The target is the bacterial flagellar assembly factor FliW.

Target sequence: MMTSNAIETTRFGSVEFDVQDVVSFRGGLLGFPDAERFIVLQHKEGSPFCWLQSVQLGDLAFLVIDPAHYVPTYAPEMPSEVASELELSEDSARLVYTIVTIPKGDPEGMTLNLAGPLLVNLDNRMAKQVVVEDHRYPIRYKVFEESKQGQPAA

Starting minibinder sequence: MTREEAVRFIKRMIHRLREFYRIIKGFSREDLRIVLKELIKLLKETGNHNYALMIFLVNWVLDQ

Predicted complex (target, then binder):
């Protein structure tokens, strides 16, 4: 029988989860070093957005998305020490999330933190928030303005 | 609105996402759900990221 746990959350009430689905962040997230264990919850049916919900702190969750949905050329250099820390090889299944921030009541002001992606080794569910120092990838990438709404390249 | 009307509206708005958001704020919940269903199909069929943004905006309005 698989081990089953539950946590009371602010957004979702009581959430049951399988310990095998827990994603473990080495060193937590920036600003939350003690929040290391999370589960991924689908935002809405058909939505590519997900909630990264802490299983330690029920009021802590981050809206995340694979940045390829909006920045298809997103390809930050991964430091080799991060790959070693997560036990990544060339054949590892992996996922990249970016944290989504929405100004209060303003979905058009949505930003992605392209400078602090979350790298997940899907084979072992180890993860880390990676600091990217590349001017192409800002902390507050404005999805609606940067996608050049209504002005396609010639 | 019909499914055909929703698809035409979505395709007209795909590069005008701020206008899309402004307009759907006035849609009924039933019409929002029709638009959402067609957006999900179009995203699956094309992979176009603007449909993903439109899905987010429709869900945002539905949650208000």
């Amino acid at each position: 029988m698989m081990t089953s746990n539950a946590i009371e959350t602010t957004r979702f009430g009581s959430v049951e989860f399988d310990v095998q689905d827990v994603v473990s962040f080495r060193g937590g997230l920036l600003g939350f070093p003690d929040a290391e264990r999370f589960i991924v919850l689908q935002h809405k049916e058909g939505s590519p957005f997900c909630w990264l919900q802490s299983v330690q702190l029920g009021d802590l969750a981050f809206l995340v998305i694979d940045p390829a949905h909006y920045v298809p050329t997103y390809a930050p250099e991964m430091p080799s020490e991060v790959a070693s820390e997560l036990e990544l090889s060339e054949d590892s299944a992996r996922l990249v999330y970016t944290i989504v921030t929405i100004p209060k009541g303003d979905p058009e002001g949505m930003t992605l933190n392209l400078a602090g992606p979350l790298l997940v080794n899907l084979d072992n569910r180890m993860a880390k928030q990676v600091v990217v120092e590349d001017h192409r990838y800002p902390i507050r990438y404005k999805v609606f303005e940067e996608s050049k709404q209504g002005q396609p390249a010639a | 609105m019909t499914r055909e009307e929703a698809v035409r509206f979505i395709k007209r708005m795909i590069h005008r996402l701020r206008e899309f958001y402004r307009i759907i704020k006035g849609f009924s919940r039933e019409d929002l759900r029709i638009v959402l269903k067609e957006l999900i199909k179009l995203l699956k069929e094309t992979g176009n990221h603007n449909y993903a943004l439109m899905i987010f905006l429709v869900n945002w309005v539905l949650d208000q």

None of these binders was made or tested; all structures and effects on binding are predictions.

## Design 1

Problem: Do the binder mutations Tyr21Glu and Phe56Leu tend to improve or spoil predicted binding?

Solution: They tend to spoil it. In the starting design, binder Tyr21 rests on target Pro107 and Glu108, while binder Phe56 sits among target His43, Phe49, Leu63, Ile102 and Met110. The variant has no reliable placement on FliW. Losing aromatic packing is a plausible cause, though the two mutations cannot be judged separately. The starting design remains the current lead.

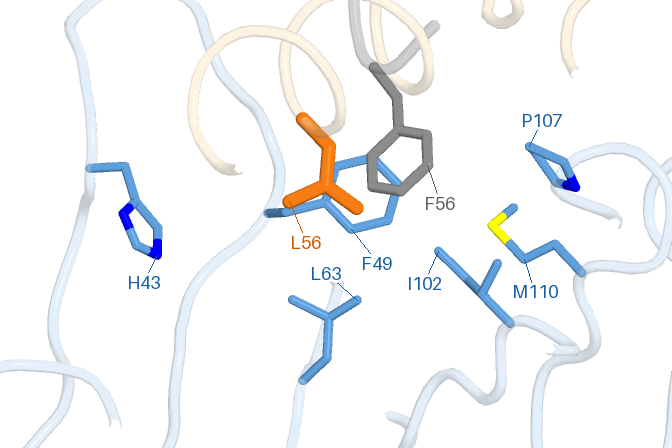
Phe56Leu, with the old side chain gray, the new one orange, and target His43, Phe49, Leu63, Ile102, Pro107 and Met110 blue. In every panel, a dashed line is a polar contact in that particular model; the discussion ignores those that don't recur across predictions.

## Design 2

Problem: Is the variant with Leu43Ile and Asp63Pro predicted to outperform the current lead?

Solution: No; it underperforms. Binder Leu43, in helix 3, only grazes target Gly46, whereas binder Asp63, in helix 4, forms a salt bridge with target Lys44. The new contacts are uncertain, but proline cannot supply that charge and may also disturb the helix end.

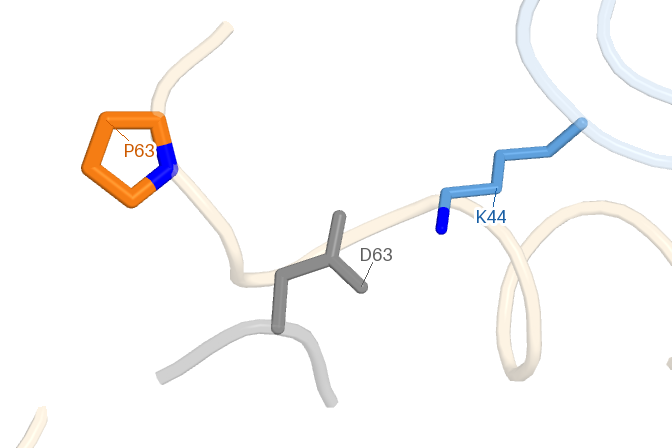
Asp63Pro, overlaid on the earlier design's pose, with target Lys44.

## Design 3

Problem: Assess whether Arg18Val with Phe56Leu damages predicted binding.

Solution: It does; binding is expected to suffer. Binder Arg18 lies against target Glu108 in the current lead, and no dependable complex emerges after the change. Both designs containing Phe56Leu lose ground, suggesting that leucine fills the phenylalanine's site poorly, although it is never tried alone.

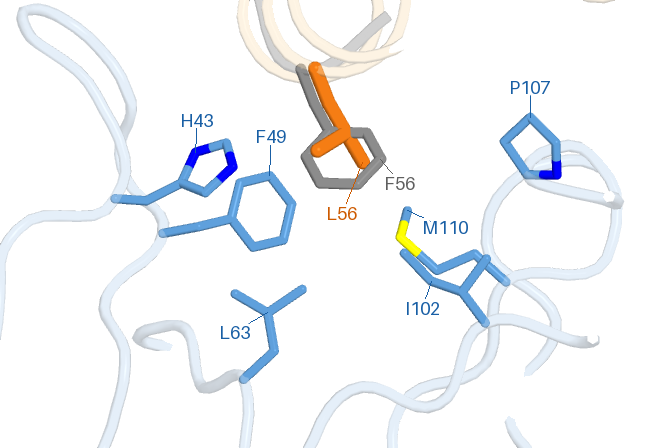
Phe56Leu with target His43, Phe49, Leu63, Ile102, Pro107 and Met110.

## Design 4

Problem: Is modelled binding worse or better with Ile55Val and Asp63Ser?

Solution: Worse. Binder Ile55 contacts target Ser47, and binder Asp63 pairs with target Lys44. Valine is shorter and serine is uncharged, so either change could matter, but the variant's placement is too uncertain to tell.

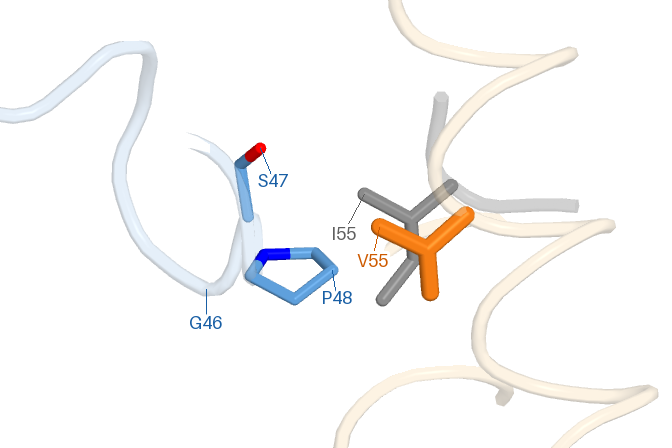
Ile55Val with target Gly46, Ser47 and Pro48.

## Design 5

Problem: State whether His49Gln with Ala52Leu is favourable or unfavourable for predicted binding.

Solution: Unfavourable. In helix 4, binder His49 meets target His69 and Tyr70, and binder Ala52 sits against target Pro48. The variant finds no convincing fit, perhaps because leucine needs more room than this spot offers.

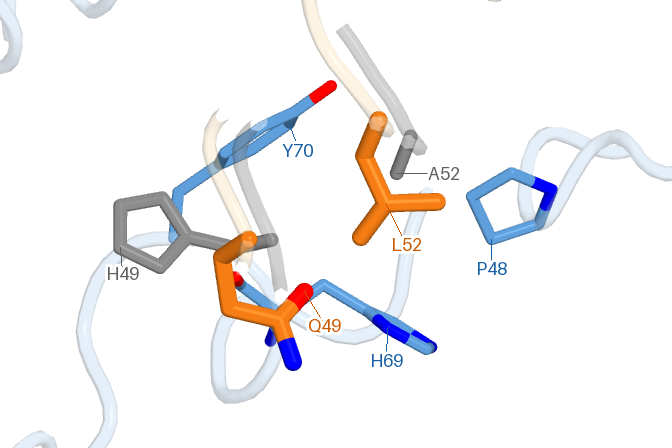
His49Gln and Ala52Leu with target Pro48, His69 and Tyr70.

## Design 6

Problem: Do His49Gln and Ala52Gly tend to improve or spoil predicted binding?

Solution: They improve it greatly, and this design becomes the current lead. Binder Gln49 keeps the packing against target His69 and Tyr70 and adds backbone and side-chain hydrogen bonds to the latter. Binder Gly52 only brushes target Pro48 and Tyr70. Elsewhere, binder Arg18 gains a hydrogen bond to the backbone of target Phe144, and binder Leu53 reaches target Phe49.

Design 5 differs only at position 52, so glycine is clearly preferred to leucine there. Having no side chain may let the helix settle closer, but the gain over the start belongs to the pair of mutations.

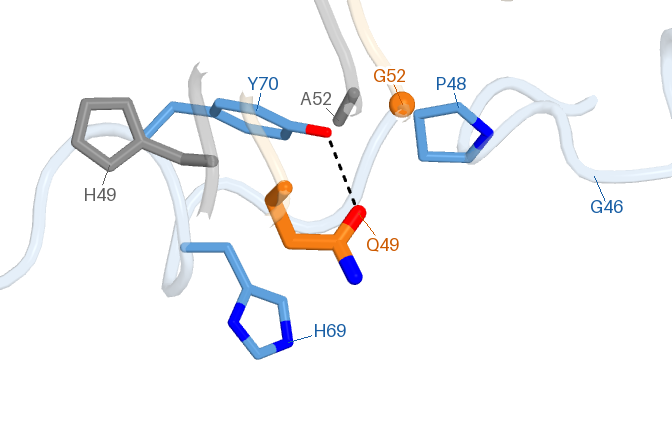
His49Gln and Ala52Gly with target Gly46, Pro48, His69 and Tyr70.

## Design 7

Problem: Is the variant with Tyr21Lys and Asn59Ser predicted to outperform the current lead?

Solution: No; it underperforms. Binder Lys21 still touches target Pro107 and Glu108, adding a salt bridge to the glutamate, and binder Ser59 retains the asparagine's contact with target Lys44. Binder Phe56 picks up target Pro107, while binder Gln49 loses its side-chain hydrogen bond to target Tyr70. An exposed charge pair may be a poor trade for a tyrosine ring against proline, though the serine could also contribute.

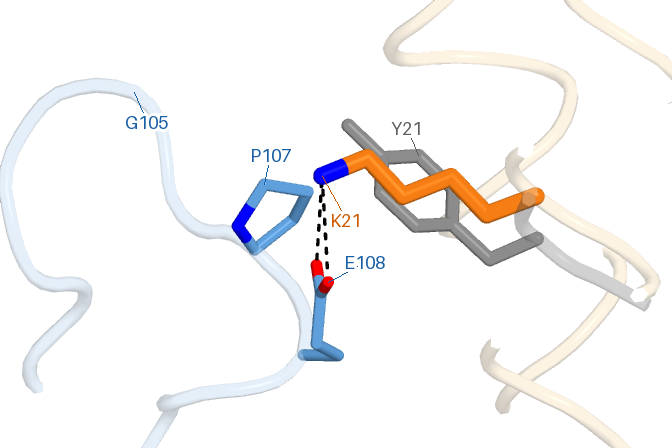
Tyr21Lys with target Gly105, Pro107 and Glu108.

## Design 8

Problem: Assess whether Ile55His with Trp60Val damages predicted binding.

Solution: It does, severely. In the current lead, binder Ile55 covers target Gly46 and Ser47, and binder Trp60 lies on target Ile102 and Pro107. The variant cannot be placed with confidence. Valine probably cannot span the surface that tryptophan covers, and histidine may fit poorly against the target loop.

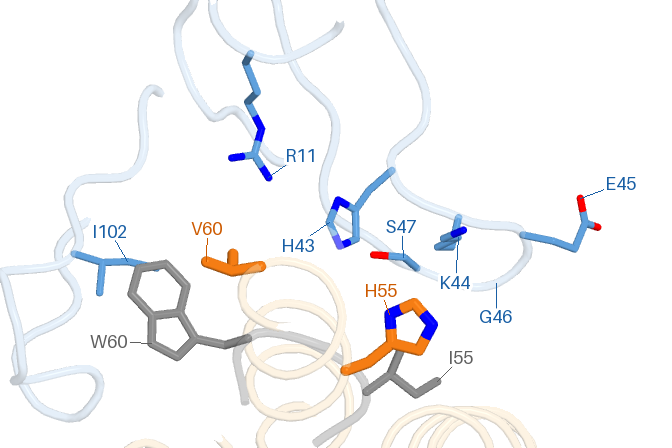
Ile55His and Trp60Val with target Arg11, His43, Lys44, Glu45, Gly46, Ser47 and Ile102.

## Design 9

Problem: Is modelled binding worse or better with Ile55Asn?

Solution: Worse. Binder Asn55 keeps the contacts with target Gly46 and Ser47 and adds a hydrogen bond to the backbone of target Glu45. This lone mutation suggests that nonpolar packing is worth more here, perhaps because an amide must shed water to make its bond.

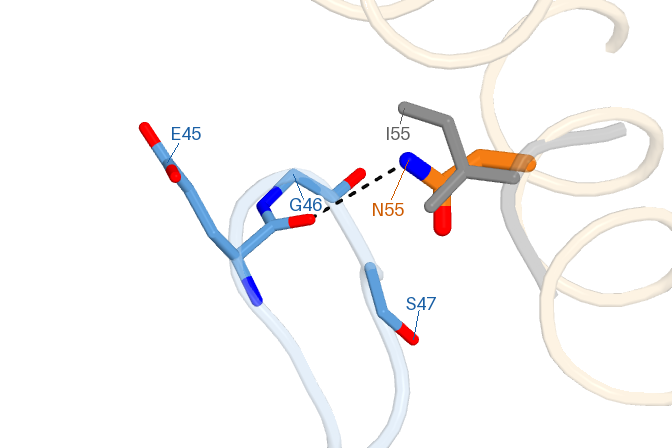
Ile55Asn with target Glu45, Gly46 and Ser47.

## Design 10

Problem: State whether Ile24Val with Ile40Lys is favourable or unfavourable for predicted binding.

Solution: Unfavourable. Binder position 24 has no lasting target contact before or after. At binder position 40, packing against target Glu45 gives way to a salt bridge with it. The contacts do not explain the loss; either mutation might loosen packing between the binder's own helices.

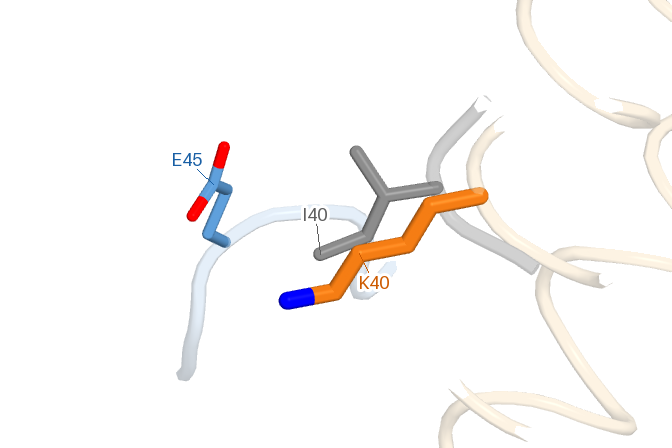
Ile40Lys with target Glu45.

## Design 11

Problem: Does Gly52Tyr tend to improve or spoil predicted binding?

Solution: It spoils it badly. Binder Gly52 lightly touches target Pro48 and Tyr70, and with tyrosine there the complex is no longer well defined. Together with the leucine result, this suggests that the helix passes too close to FliW to admit a bulky side chain.

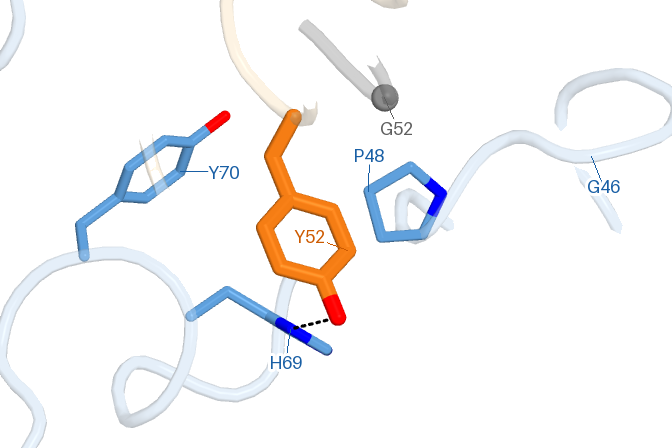
Gly52Tyr with target Gly46, Pro48, His69 and Tyr70.

## Design 12

Problem: Is the variant with Gln49Phe and Phe56Met predicted to outperform the current lead?

Solution: No; it falls far short, with no trustworthy bound arrangement. Phenylalanine at binder position 49 cannot make glutamine's side-chain hydrogen bond to target Tyr70. At binder position 56, a flexible chain replaces the flat ring that occupies the largely hydrophobic site around target Phe49 and Ile102. Either change could be responsible.

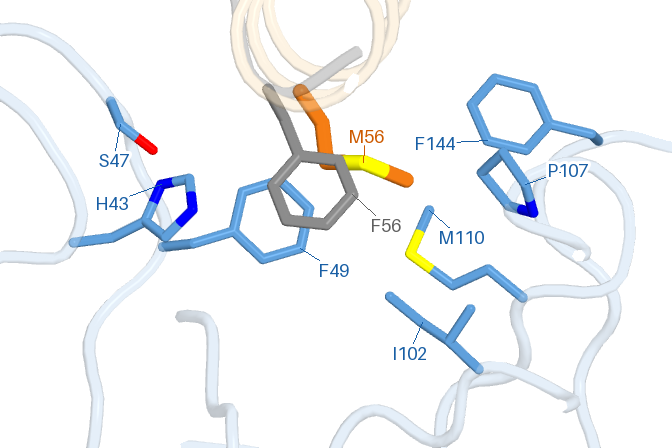
Phe56Met with target His43, Ser47, Phe49, Ile102, Pro107, Met110 and Phe144.

## Design 13

Problem: Assess whether Asn59Lys damages predicted binding.

Solution: It does; computed binding suffers greatly. Binder Asn59 rests against target Lys44, so the mutation would put a longer, positive side chain beside another positive charge. Repulsion or crowding is a reasonable inference, although the variant yields no reliable contacts to inspect.

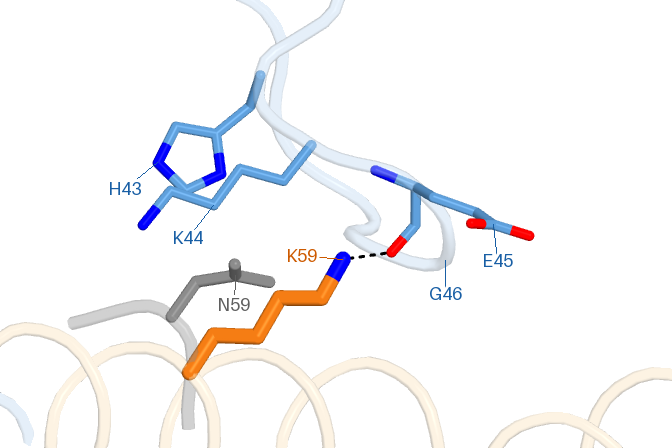
Asn59Lys with target His43, Lys44, Glu45 and Gly46.

## Design 14

Problem: Is modelled binding worse or better with Gly52Pro and Val61Asp?

Solution: Much worse, and the binding position becomes uncertain. Binder Gly52 skims target Pro48 and Tyr70, while binder Val61 makes no consistent target contact. Proline could distort helix 4 or crowd the target, and aspartate in place of a hydrophobic residue could destabilize the fold.

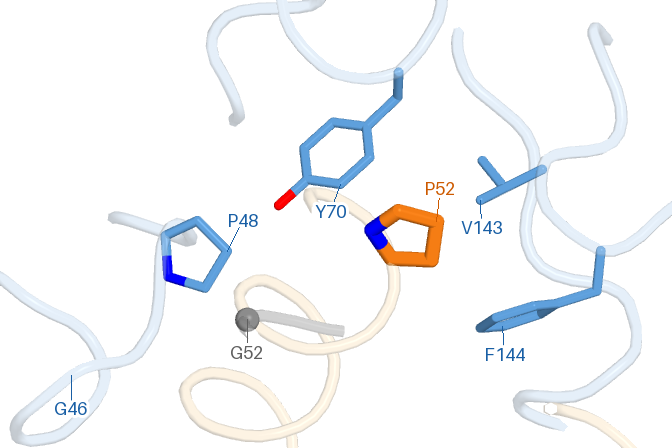
Gly52Pro, overlaid on the earlier design's pose, with target Gly46, Pro48, Tyr70, Val143 and Phe144.

## Design 15

Problem: State whether His15Gly with Arg16Asn is favourable or unfavourable for predicted binding.

Solution: Favourable, and both mutations join the current lead. Neither original residue in this binder loop holds a contact with FliW. Afterwards binder Gly15 still has none, binder Asn16 just reaches target Gln151, and binder Gln49 loses its side-chain hydrogen bond to target Tyr70. These contacts do not account for the gain. Glycine and asparagine tolerate unusual backbone angles, so they may relax the loop.

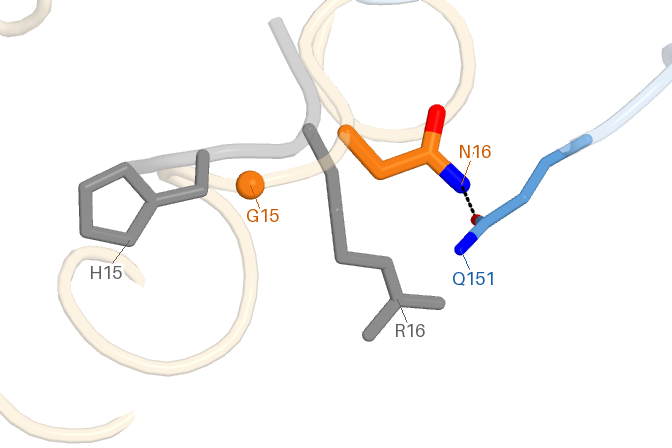
His15Gly and Arg16Asn with target Gln151.

## Design 16

Problem: Do Ile40Ala and Leu43Ile tend to improve or spoil predicted binding?

Solution: They spoil it by a wide margin. Binder Ile40 leans on target Glu45 and Gly46, contacts that alanine loses. Binder position 43 keeps its faint touch on target Gly46 but loses that on target Pro48. Helix 3 probably needs enough bulk to support this target loop, though neither mutation is isolated.

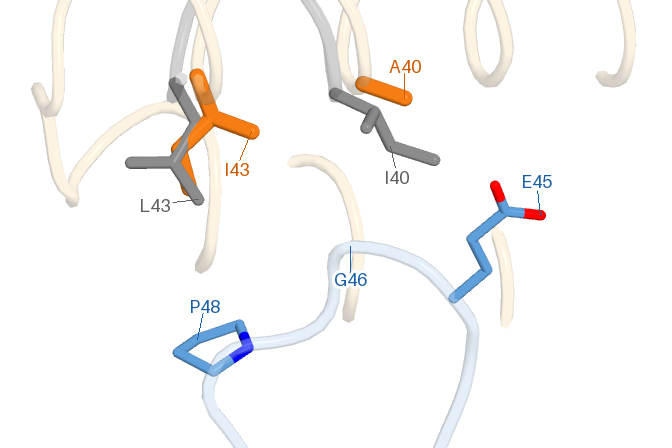
Ile40Ala and Leu43Ile with target Glu45, Gly46 and Pro48.

## Design 17

Problem: Is the variant with Leu17Val and Leu57Thr predicted to outperform the current lead?

Solution: No; it does far worse. Both binder leucines press against target Phe144, and binder Leu57 also meets target Pro107. The variant has no credible docked position. Shorter, beta-branched residues probably cover this hydrophobic patch less well, and they also suit helices less than leucine does.

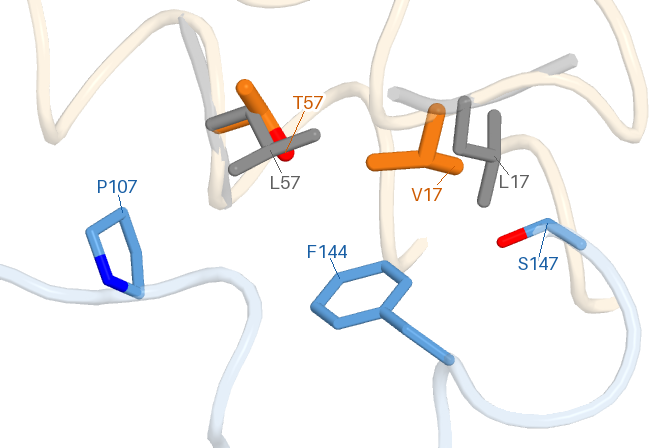
Leu17Val and Leu57Thr, overlaid on the earlier design's pose, with target Pro107, Phe144 and Ser147.

## Design 18

Problem: Assess whether Leu39Ala damages predicted binding.

Solution: It doesn't; binding is expected to improve, and the mutation is kept. Binder position 39, in helix 3, has no persistent target contact as either residue, and neighbouring Ile40 loses its contact with target Glu45. The interface offers no clear explanation; alanine may help the binder's helices settle together.

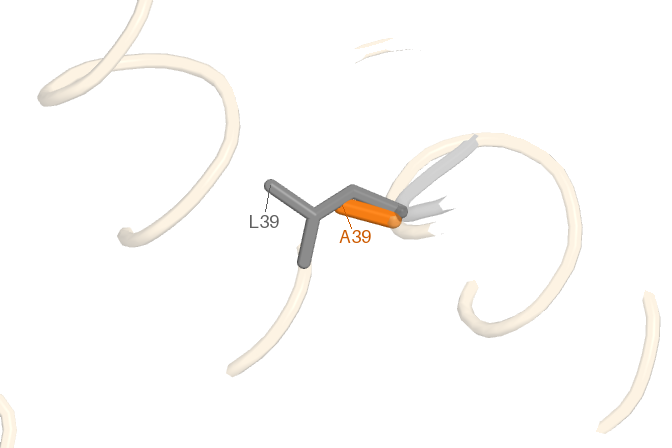
Leu39Ala, with no target residue close enough to be drawn.

## What FliW wants from a binder

Design 18 is the best overall, with far better predicted binding than the start and a confidently modelled interface. It carries His15Gly, Arg16Asn, Leu39Ala, His49Gln and Ala52Gly.

Final sequence: MTREEAVRFIKRMIGNLREFYRIIKGFSREDLRIVLKEAIKLLKETGNQNYGLMIFLVNWVLDQ

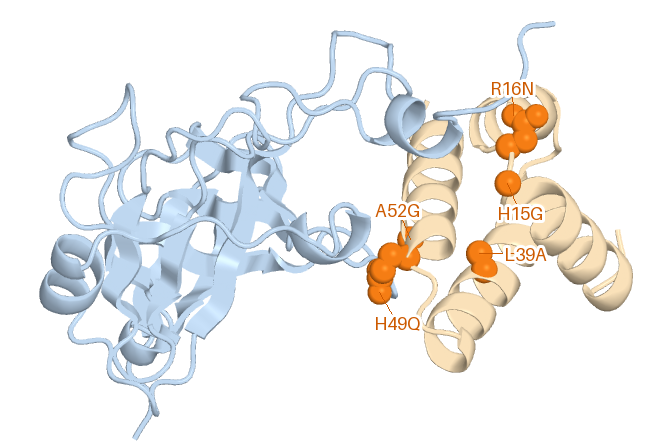
The final complex, with the target pale blue, the binder pale orange and the side chains that differ from the start as orange spheres.

The predictions favour a hydrophobic face on binder helix 4. Binder Phe56 fills the site formed by target His43, Phe49, Leu63, Ile102 and Met110, and binder Trp60 covers target Ile102, Gly105 and Pro107. Binder Leu53 and Leu57, joined by Leu17 from helix 2, gather around target Phe144. At the edges, the favoured design keeps binder Tyr21 against target Pro107 and the nonpolar binder Ile40 and Ile55 against the target loop around Gly46.

They also favour glycine at binder position 52, paired with binder Gln49, which packs on target His69 and Tyr70 and keeps a backbone hydrogen bond to the tyrosine. Complementary charges flank the core: binder Arg18 with target Glu108 and Glu145, and binder Asp63 with target Lys44. Away from the core, the preferred binder has Ala39 and a Gly15–Asn16 loop, whose glycine makes a backbone hydrogen bond to target Lys148 in the final model.

The predictions argue against bulk at binder position 52, lysine at 59 and asparagine at 55. Paired mutations also suggest avoiding proline in helix 4 and smaller replacements for the aromatic residues and interface leucines. Every design that swaps isoleucine or tyrosine for a new hydrogen bond or salt bridge is predicted to bind less well, so an added polar contact is not enough reason to give up a well-packed side chain.